Side-chain replacements in a minibinder against a RelE/StbE family toxin

The target is a type II toxin-antitoxin mRNA interferase of the RelE/StbE family from a Candidatus Levybacteria bacterium: MNQRRKDEFEIVLPSSGKGKRELELLHRRRKRQVEKALSKLRNNPTDYTVKGIEKINEHNLGEYTIRVSKGDRIYYDVDRKNKRVLLLRAGKHDLYRLL

The starting design is an 82-residue minibinder: SLREAVRRVFRELVGADPSDELLDAAEELYRRSGDDEVYRRFEEAVDRNTPGLSEAQKRKVFRALEFEVAAANRTVDELDAQ

The predicted pose of the binder on its target:
């Protein structure tokens, strides 16, 4: 039984409507995979040894991304001091091309 | 309060007091989380309150304040409930 421990990161939902809608849609479509990804983020959101976690250069999407499936990612920022993860955007891999 | 948290974080990062406009925008974003016009107005208020900062610095300030607004929301696990 996995319980959230004191040393886990808190997952914080975005305040933007776009980000909220993207996450909601992805969660409905890929529920188990999203929950698995969120579990990894609660444990260590900056562990680049975890397959699927990458640091990215598109700051308007986030500092990091985590793979949910072959075509889907979640983009996020990390506050290590307060142990929080702010989810920002979610969706297909090609979100970079919306610039 | 959210207003006090936003003021404290802004002072820490920028070294000056934020305008009442920025504080009001943060409170409105808390009340209307998910409203894209409100989100945009909050982003613009941060920009106006950081005139001497680079784009990277402005983004850092913006994200730190967004963290405070989002963390104050009692429905942090709302995604899991859907």
């Amino acid at each position: 039984m996995n319980q959230r421990r004191k040393d886990e990161f808190e997952i914080v939902l975005p305040s933007s409507g776009k980000g909220k809608r993207e996450l909601e849609l992805l969660h409905r479509r890929r529920k188990r995979q999203v929950e698995k990804a969120l579990s990894k983020l609660r444990n260590n959101p900056t562990d680049y040894t975890v397959k699927g976690i990458e640091k990215i250069n598109e700051h308007n999407l986030g500092e990091y991304t985590i793979r949910v499936s072959k075509g889907d990612r979640i983009y996020y920022d990390v506050d290590r001091k307060n142990k929080r993860v702010l989810l920002l955007r979610a969706g297909k891999h090609d979100l970079y091309r919306l610039l | 309060s959210l207003r006090e948290a936003v003021r404290r974080v802004f002072r820490e990062l920028v070294g000056a007091d934020p305008s009442d406009e920025l504080l009001d925008a943060a409170e409105e974003l808390y009340r209307r989380s998910g409203d894209d016009e409100v989100y945009r107005r909050f982003e613009e208020a941060v920009d106006r309150n950081t005139p001497g900062l680079s784009e990277a610095q402005k983004r850092k300030v913006f994200r730190a304040l967004e963290f405070e607004v989002a963390a104050a929301n009692r429905t942090v696990d709302e995604l899991d409930a859907q």

The site comprises target strands carrying I11, V12, D77, D79, R84, L86 and L88, a loop through S15 and S16 leading into a helix at G17, and another loop at H59 and N60. The binder lays its fourth helix across the strands, while its residues 29 to 39 meet the S15 loop. All structures, and all verdicts on whether binding improves, weakens or holds, come from computation rather than experiment. Each mutant is built on and compared with the working design, the best one up to that point.

G34→D scores far below the starting design. Binder G34 lies in a loop whose backbone hydrogen-bonds to that of target S15 and G17, and the mutant yields no reliable model of the complex. So close an approach probably depends on glycine's small size or conformational freedom.

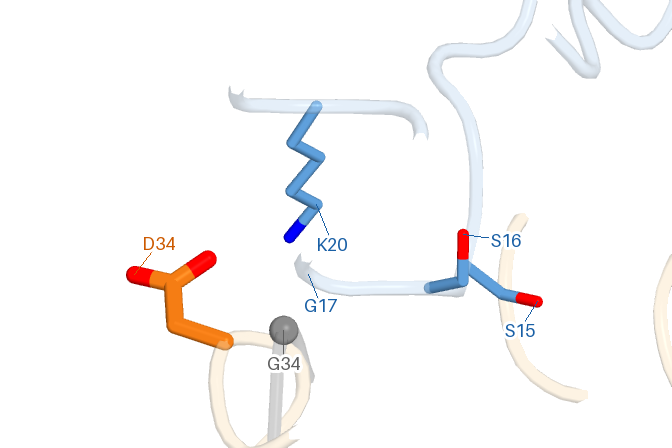
G34→D beside target S15, S16, G17 and K20, with the old side chain in gray, the new one in orange and target residues in blue. Throughout, dashed lines are the polar contacts of just the one model drawn; the description keeps to bonds found in a majority of the models.

D80→N scores level with the starting design. Near the end of helix 4, the aspartate lies close to the like-charged target E35, whereas asparagine only grazes target L38 and R42. Removing the apparent repulsion brings no predicted benefit.

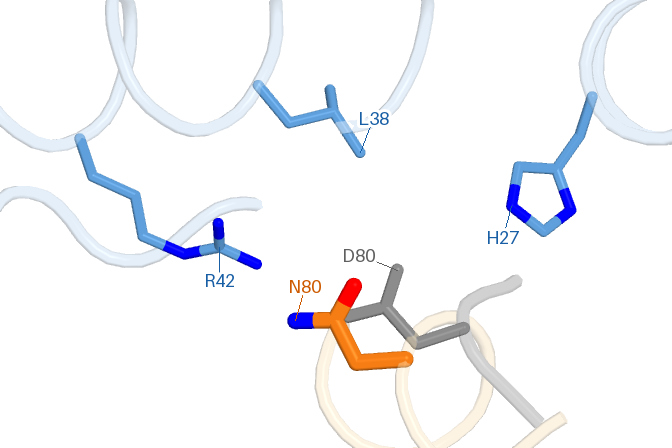
D80→N with target H27, L38 and R42.

R59→Y scores above the starting design. The helix 4 arginine rests against target H59; tyrosine keeps that contact and adds a hydrogen bond to the histidine's backbone. Binder E66 also gains packing and a backbone hydrogen bond at target S15, and binder D80 no longer sits close to target E35. A rigid ring with a polar tip seems to suit this loop, and the mutant becomes the working design.

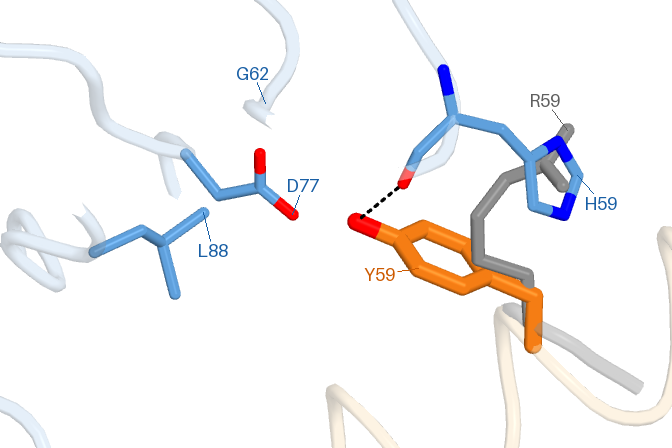
R59→Y with target H59, G62, D77 and L88.

Y39→H scores far below the working design. Both rings pack from helix 3 against target S15 and S16, so the local contacts do not explain the drop. However, binder S33 loses its hydrogen bond to target K20, and binder E66 loses its hold on S15. Tyrosine may help seat the surrounding interface.

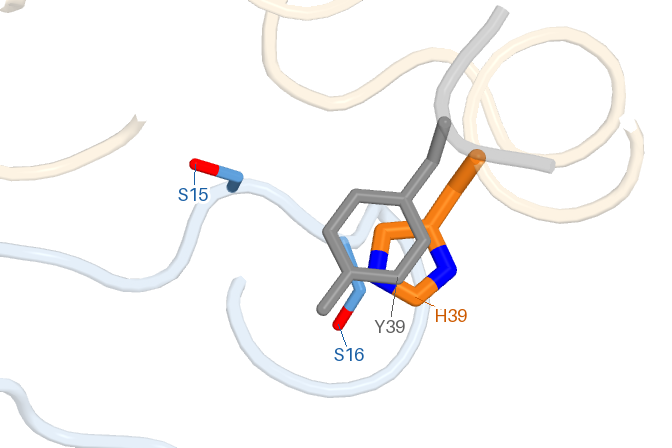
Y39→H with target S15 and S16.

F67→M scores above the working design. From helix 4, phenylalanine covers target D77 to D79 and R84 to L86. Methionine keeps D77, D79, R84 and L86 but gives up V78 and V85. Meanwhile binder Y59 reaches target N60, binder R63 hydrogen-bonds to the backbone of target H59, and binder E68 comes near the like-charged target D79. A flexible nonpolar chain may let the helix settle better against the strands. M67 is carried forward with Y59.

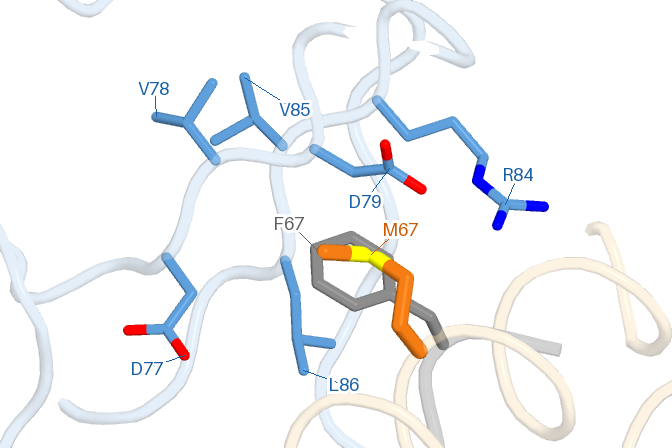
F67→M with target D77, V78, D79, R84, V85 and L86.

D36→N/Y59→F scores below the working design. In helix 3, asparagine preserves the hydrogen bonds to the backbone of target G17 and K18, but loses the packing on G17 and the salt bridge to target R21. Phenylalanine, lacking the hydroxyl, touches target H59 instead of N60, and binder E66 releases target S15. The cost cannot be assigned to either replacement alone.

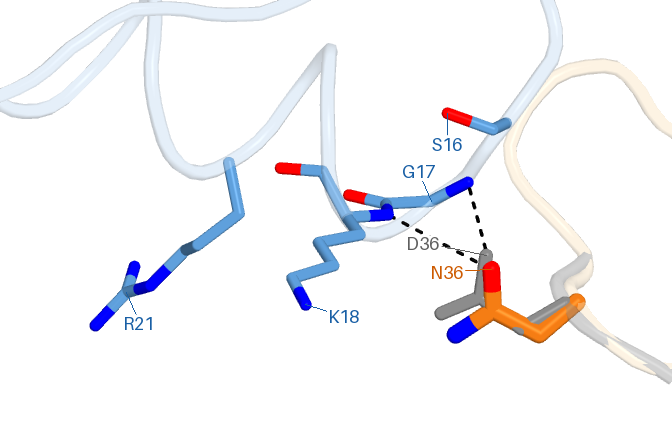
D36→N with target S16, G17, K18 and R21.

For M67→D, the mutant scores far below the working design, and no dependable binding geometry emerges. Aspartate would put a short, negative side chain where methionine packs against target D77, D79, R84 and L86. Lost nonpolar packing and repulsion from the two target aspartates are plausible causes.

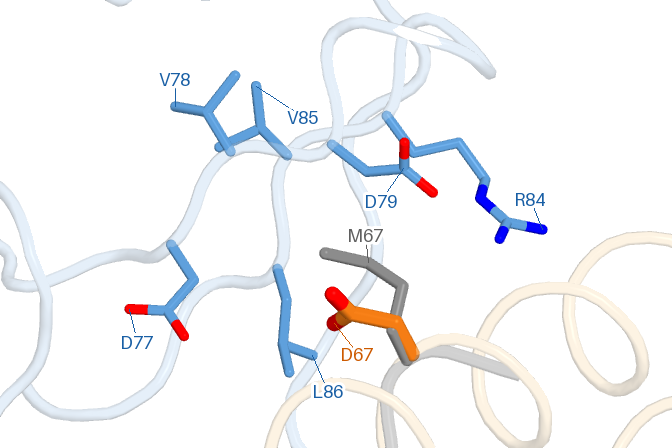
M67→D, laid onto the earlier design's pose, with target D77, V78, D79, R84, V85 and L86.

D80→Q scores about the same as the working design, in which the aspartate now forms a salt bridge with target R42. Glutamine substitutes a hydrogen bond and packs against target L38, while binder A70 meets target V12. As with asparagine, the charge appears dispensable, and D80 stays.

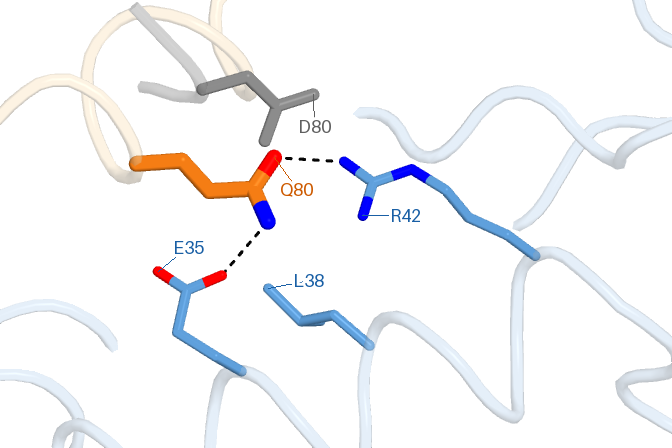
D80→Q with target E35, L38 and R42.

With Y39→Q, the design scores far below the working one. Glutamine touches target S16 but no longer S15. Binder D36 loses its packing on target G17 and its hydrogen bond to the K18 backbone, and binder Y59 leaves target N60. Like histidine, glutamine seems a poor substitute for the broad tyrosine ring.

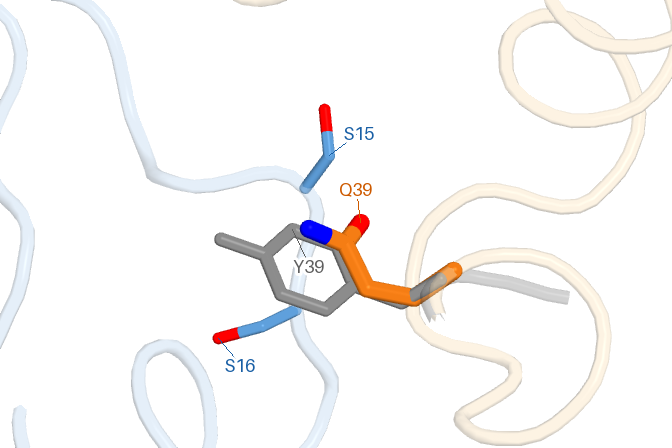
Y39→Q with target S15 and S16.

E66→M scores far below the working design. This helix 4 glutamate packs against target S15 and L86 and hydrogen-bonds to the S15 backbone. Methionine retains only L86, and binder D36 stops packing on target G17. The carboxylate probably ties the helix to the loop in a way that a nonpolar chain of similar length cannot.

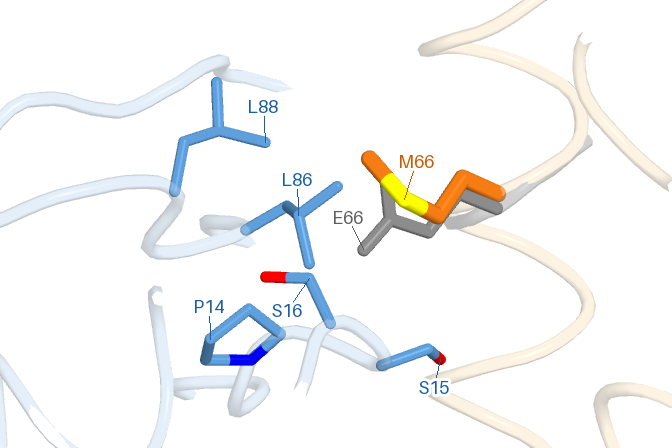
E66→M with target P14, S15, S16, L86 and L88.

E66→T/D80→Y scores below the working design. Threonine, polar but short, keeps target L86 and loses S15. Tyrosine trades the salt bridge with target R42 for packing against target H27 and L38. The missing S15 link echoes E66→M, although this pair does not separate the two effects.

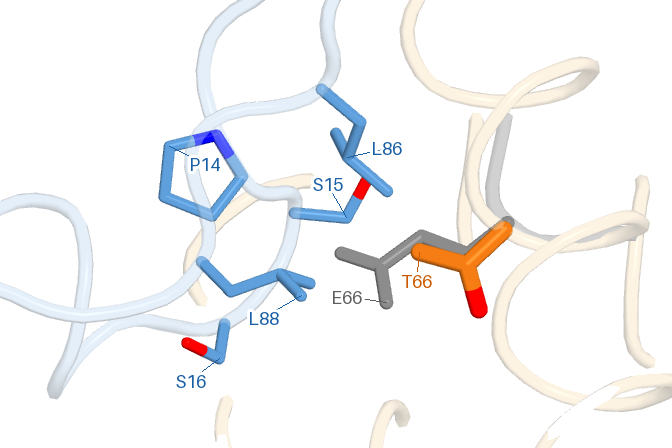
E66→T with target P14, S15, S16, L86 and L88.

V76→A scores on a par with the working design. Late in helix 4, alanine still packs against target I11 and V12, and binder M67 picks up target V85. Valine's extra bulk appears unnecessary, but the replacement offers no advantage and is not kept.

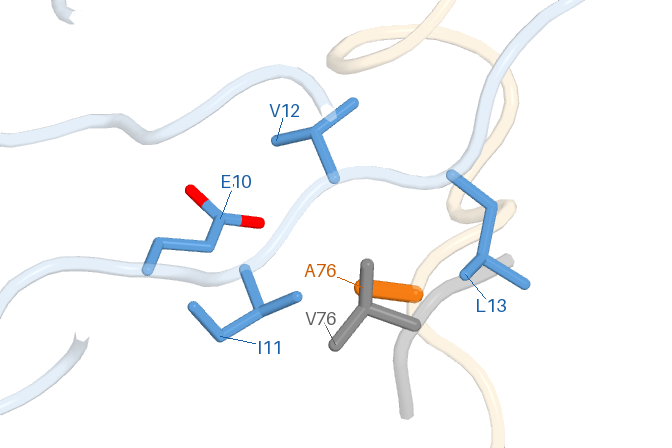
V76→A with target E10, I11, V12 and L13.

V69→T also scores level with the working design. The helix 4 valine merely brushes target S15, and the similarly shaped threonine has no persistent partner. A new salt bridge from binder E12 to target K81 and a contact between binder M67 and target V85 bring no net gain.

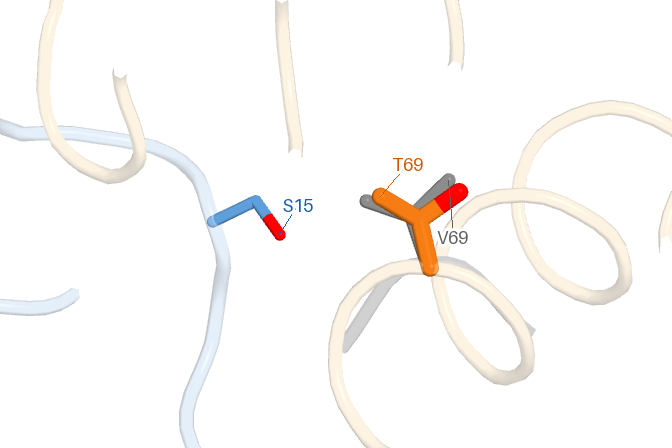
V69→T with target S15.

Y39→A scores far below the working design and gives no credible docked structure. A methyl group replaces the ring that lies against target S15 and S16. Together with the histidine and glutamine mutants, this suggests that the loop needs the large packing surface of tyrosine.

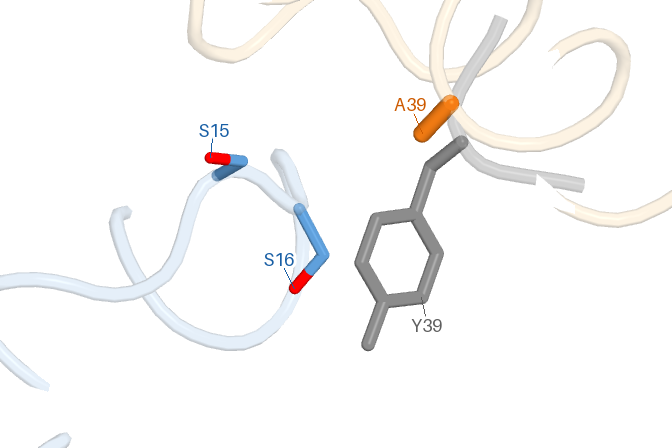
Y39→A with target S15 and S16.

For E68→Q, the mutant scores much like the working design. The helix 4 glutamate forms a salt bridge with target R84 but also lies near the negative target D79. Glutamine gives up both charge interactions and only skims D79, so the losses may cancel. Binder L79 gains a backbone hydrogen bond to target H27. E68 stays.

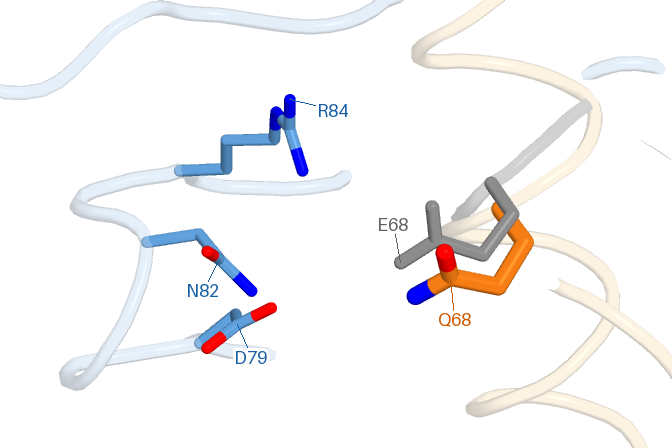
E68→Q with target D79, N82 and R84.

V76→I scores even with the working design. Isoleucine packs against target I11, L13 and L38, where valine meets I11 and V12. A backbone hydrogen bond forms with I11, and binder M67 reaches target V85. The added contacts do not raise predicted binding, and valine remains.

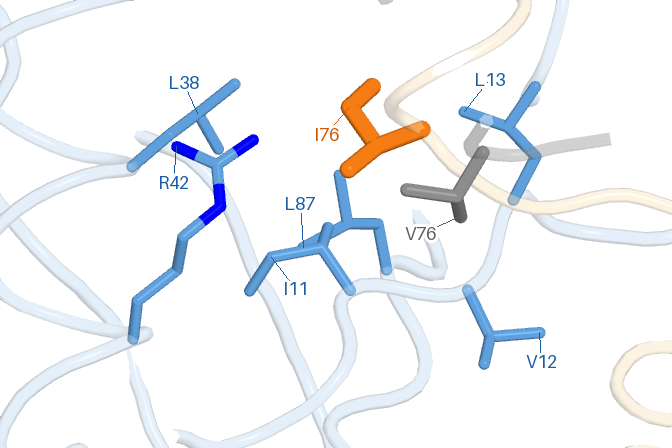
V76→I with target I11, V12, L13, L38, R42 and L87.

E68→I scores far below the working design. Isoleucine makes no lasting target contact. Binder Y59 exchanges target N60 for a hydrogen bond to target D77, and binder R63 loses its bond to the target H59 backbone. Because glutamine is tolerated, the lost R84 salt bridge is an insufficient explanation; a branched, nonpolar side chain may fit poorly beside these charged residues.

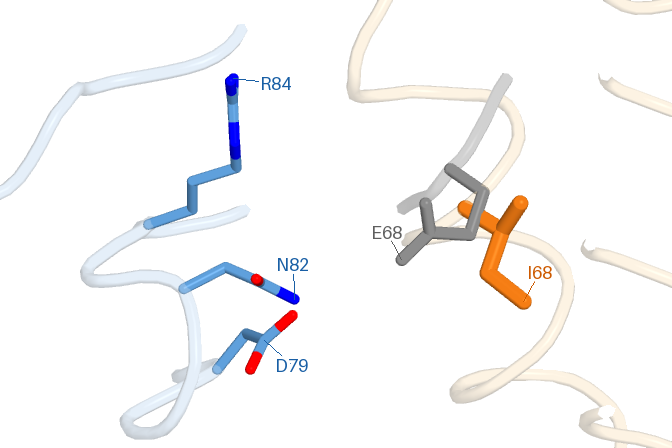
E68→I with target D79, N82 and R84.

E68→Y likewise scores far below the working design, and the complex cannot be modelled with confidence. There are no new contacts to interpret, but a bulky ring may be hard to accommodate beside target D79 and R84, where the flexible, polar glutamate and glutamine both fit.

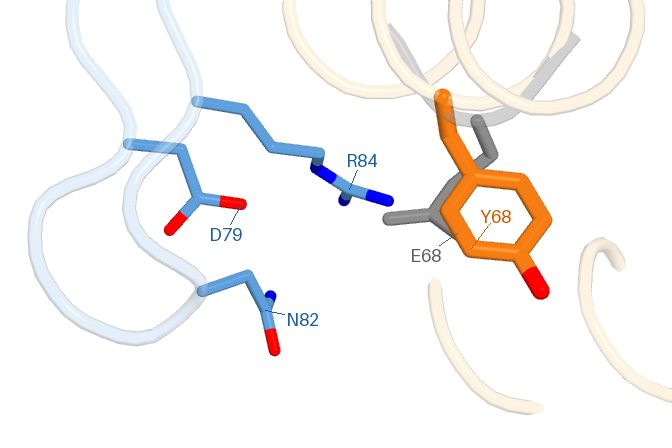
E68→Y, laid onto the earlier design's pose, with target D79, N82 and R84.

R74→N/T75→G scores above the working design. In helix 4, the arginine has no stable target partner, whereas asparagine hydrogen-bonds to the backbone of target I11 and packs against V12. Glycine gives up the threonine's contact with target L13. The short amide seems well matched to the strand's exposed backbone, and glycine may ease its approach, but neither is tested alone. Both are kept.

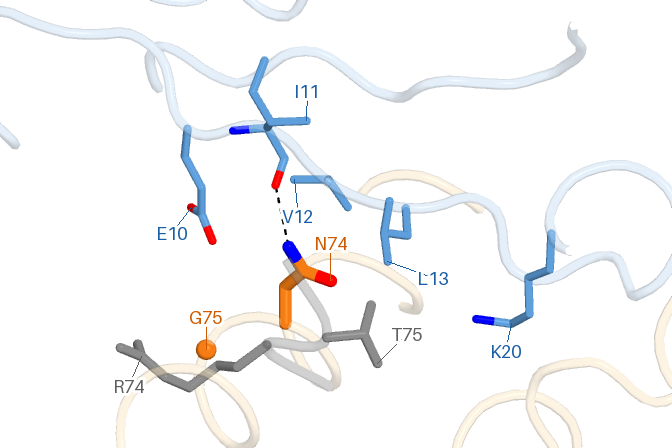
R74→N/T75→G with target E10, I11, V12, L13 and K20.

The best design overall carries R59→Y/F67→M/R74→N/T75→G, scores far above the start and has a confidently predicted interface: SLREAVRRVFRELVGADPSDELLDAAEELYRRSGDDEVYRRFEEAVDRNTPGLSEAQKYKVFRALEMEVAAANNGVDELDAQ

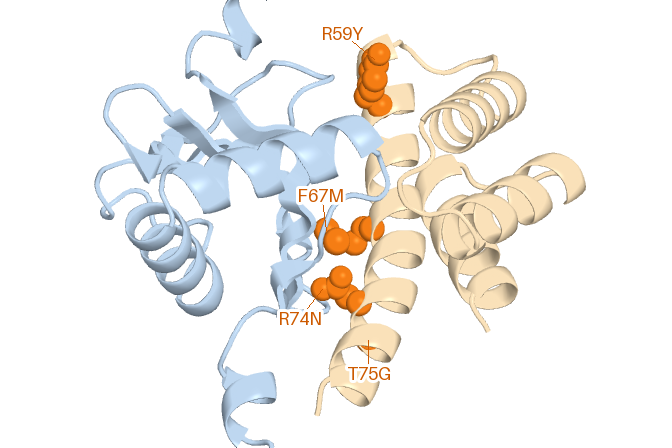
The whole final complex, with the target in pale blue, the binder in pale orange and side chains that differ from the start as orange spheres.

The predictions favor a binder that holds the target's S15 loop through backbone hydrogen bonds and close packing. On the binder, that means glycine at 34, the large tyrosine ring at 39 and glutamate at 66. Aspartate at 36 caps the backbone of target G17 and K18, though it is varied only in a pair.

Along helix 4, the predictions favor tyrosine at 59 against target H59 and N60, and flexible, nonpolar methionine at 67 across the strands. Binder R63, never varied, pairs with target D77. Position 68 suits a flexible polar side chain, charged or neutral, and asparagine at 74 with glycine at 75 is favored beside target I11 and V12. Binder positions 69, 76 and 80 accept the modest single replacements tried without predicted gain. The changes to avoid are aspartate at 34 or 67, smaller side chains at 39, isoleucine or tyrosine at 68, and replacements at 66 that give up the hydrogen bond to target S15.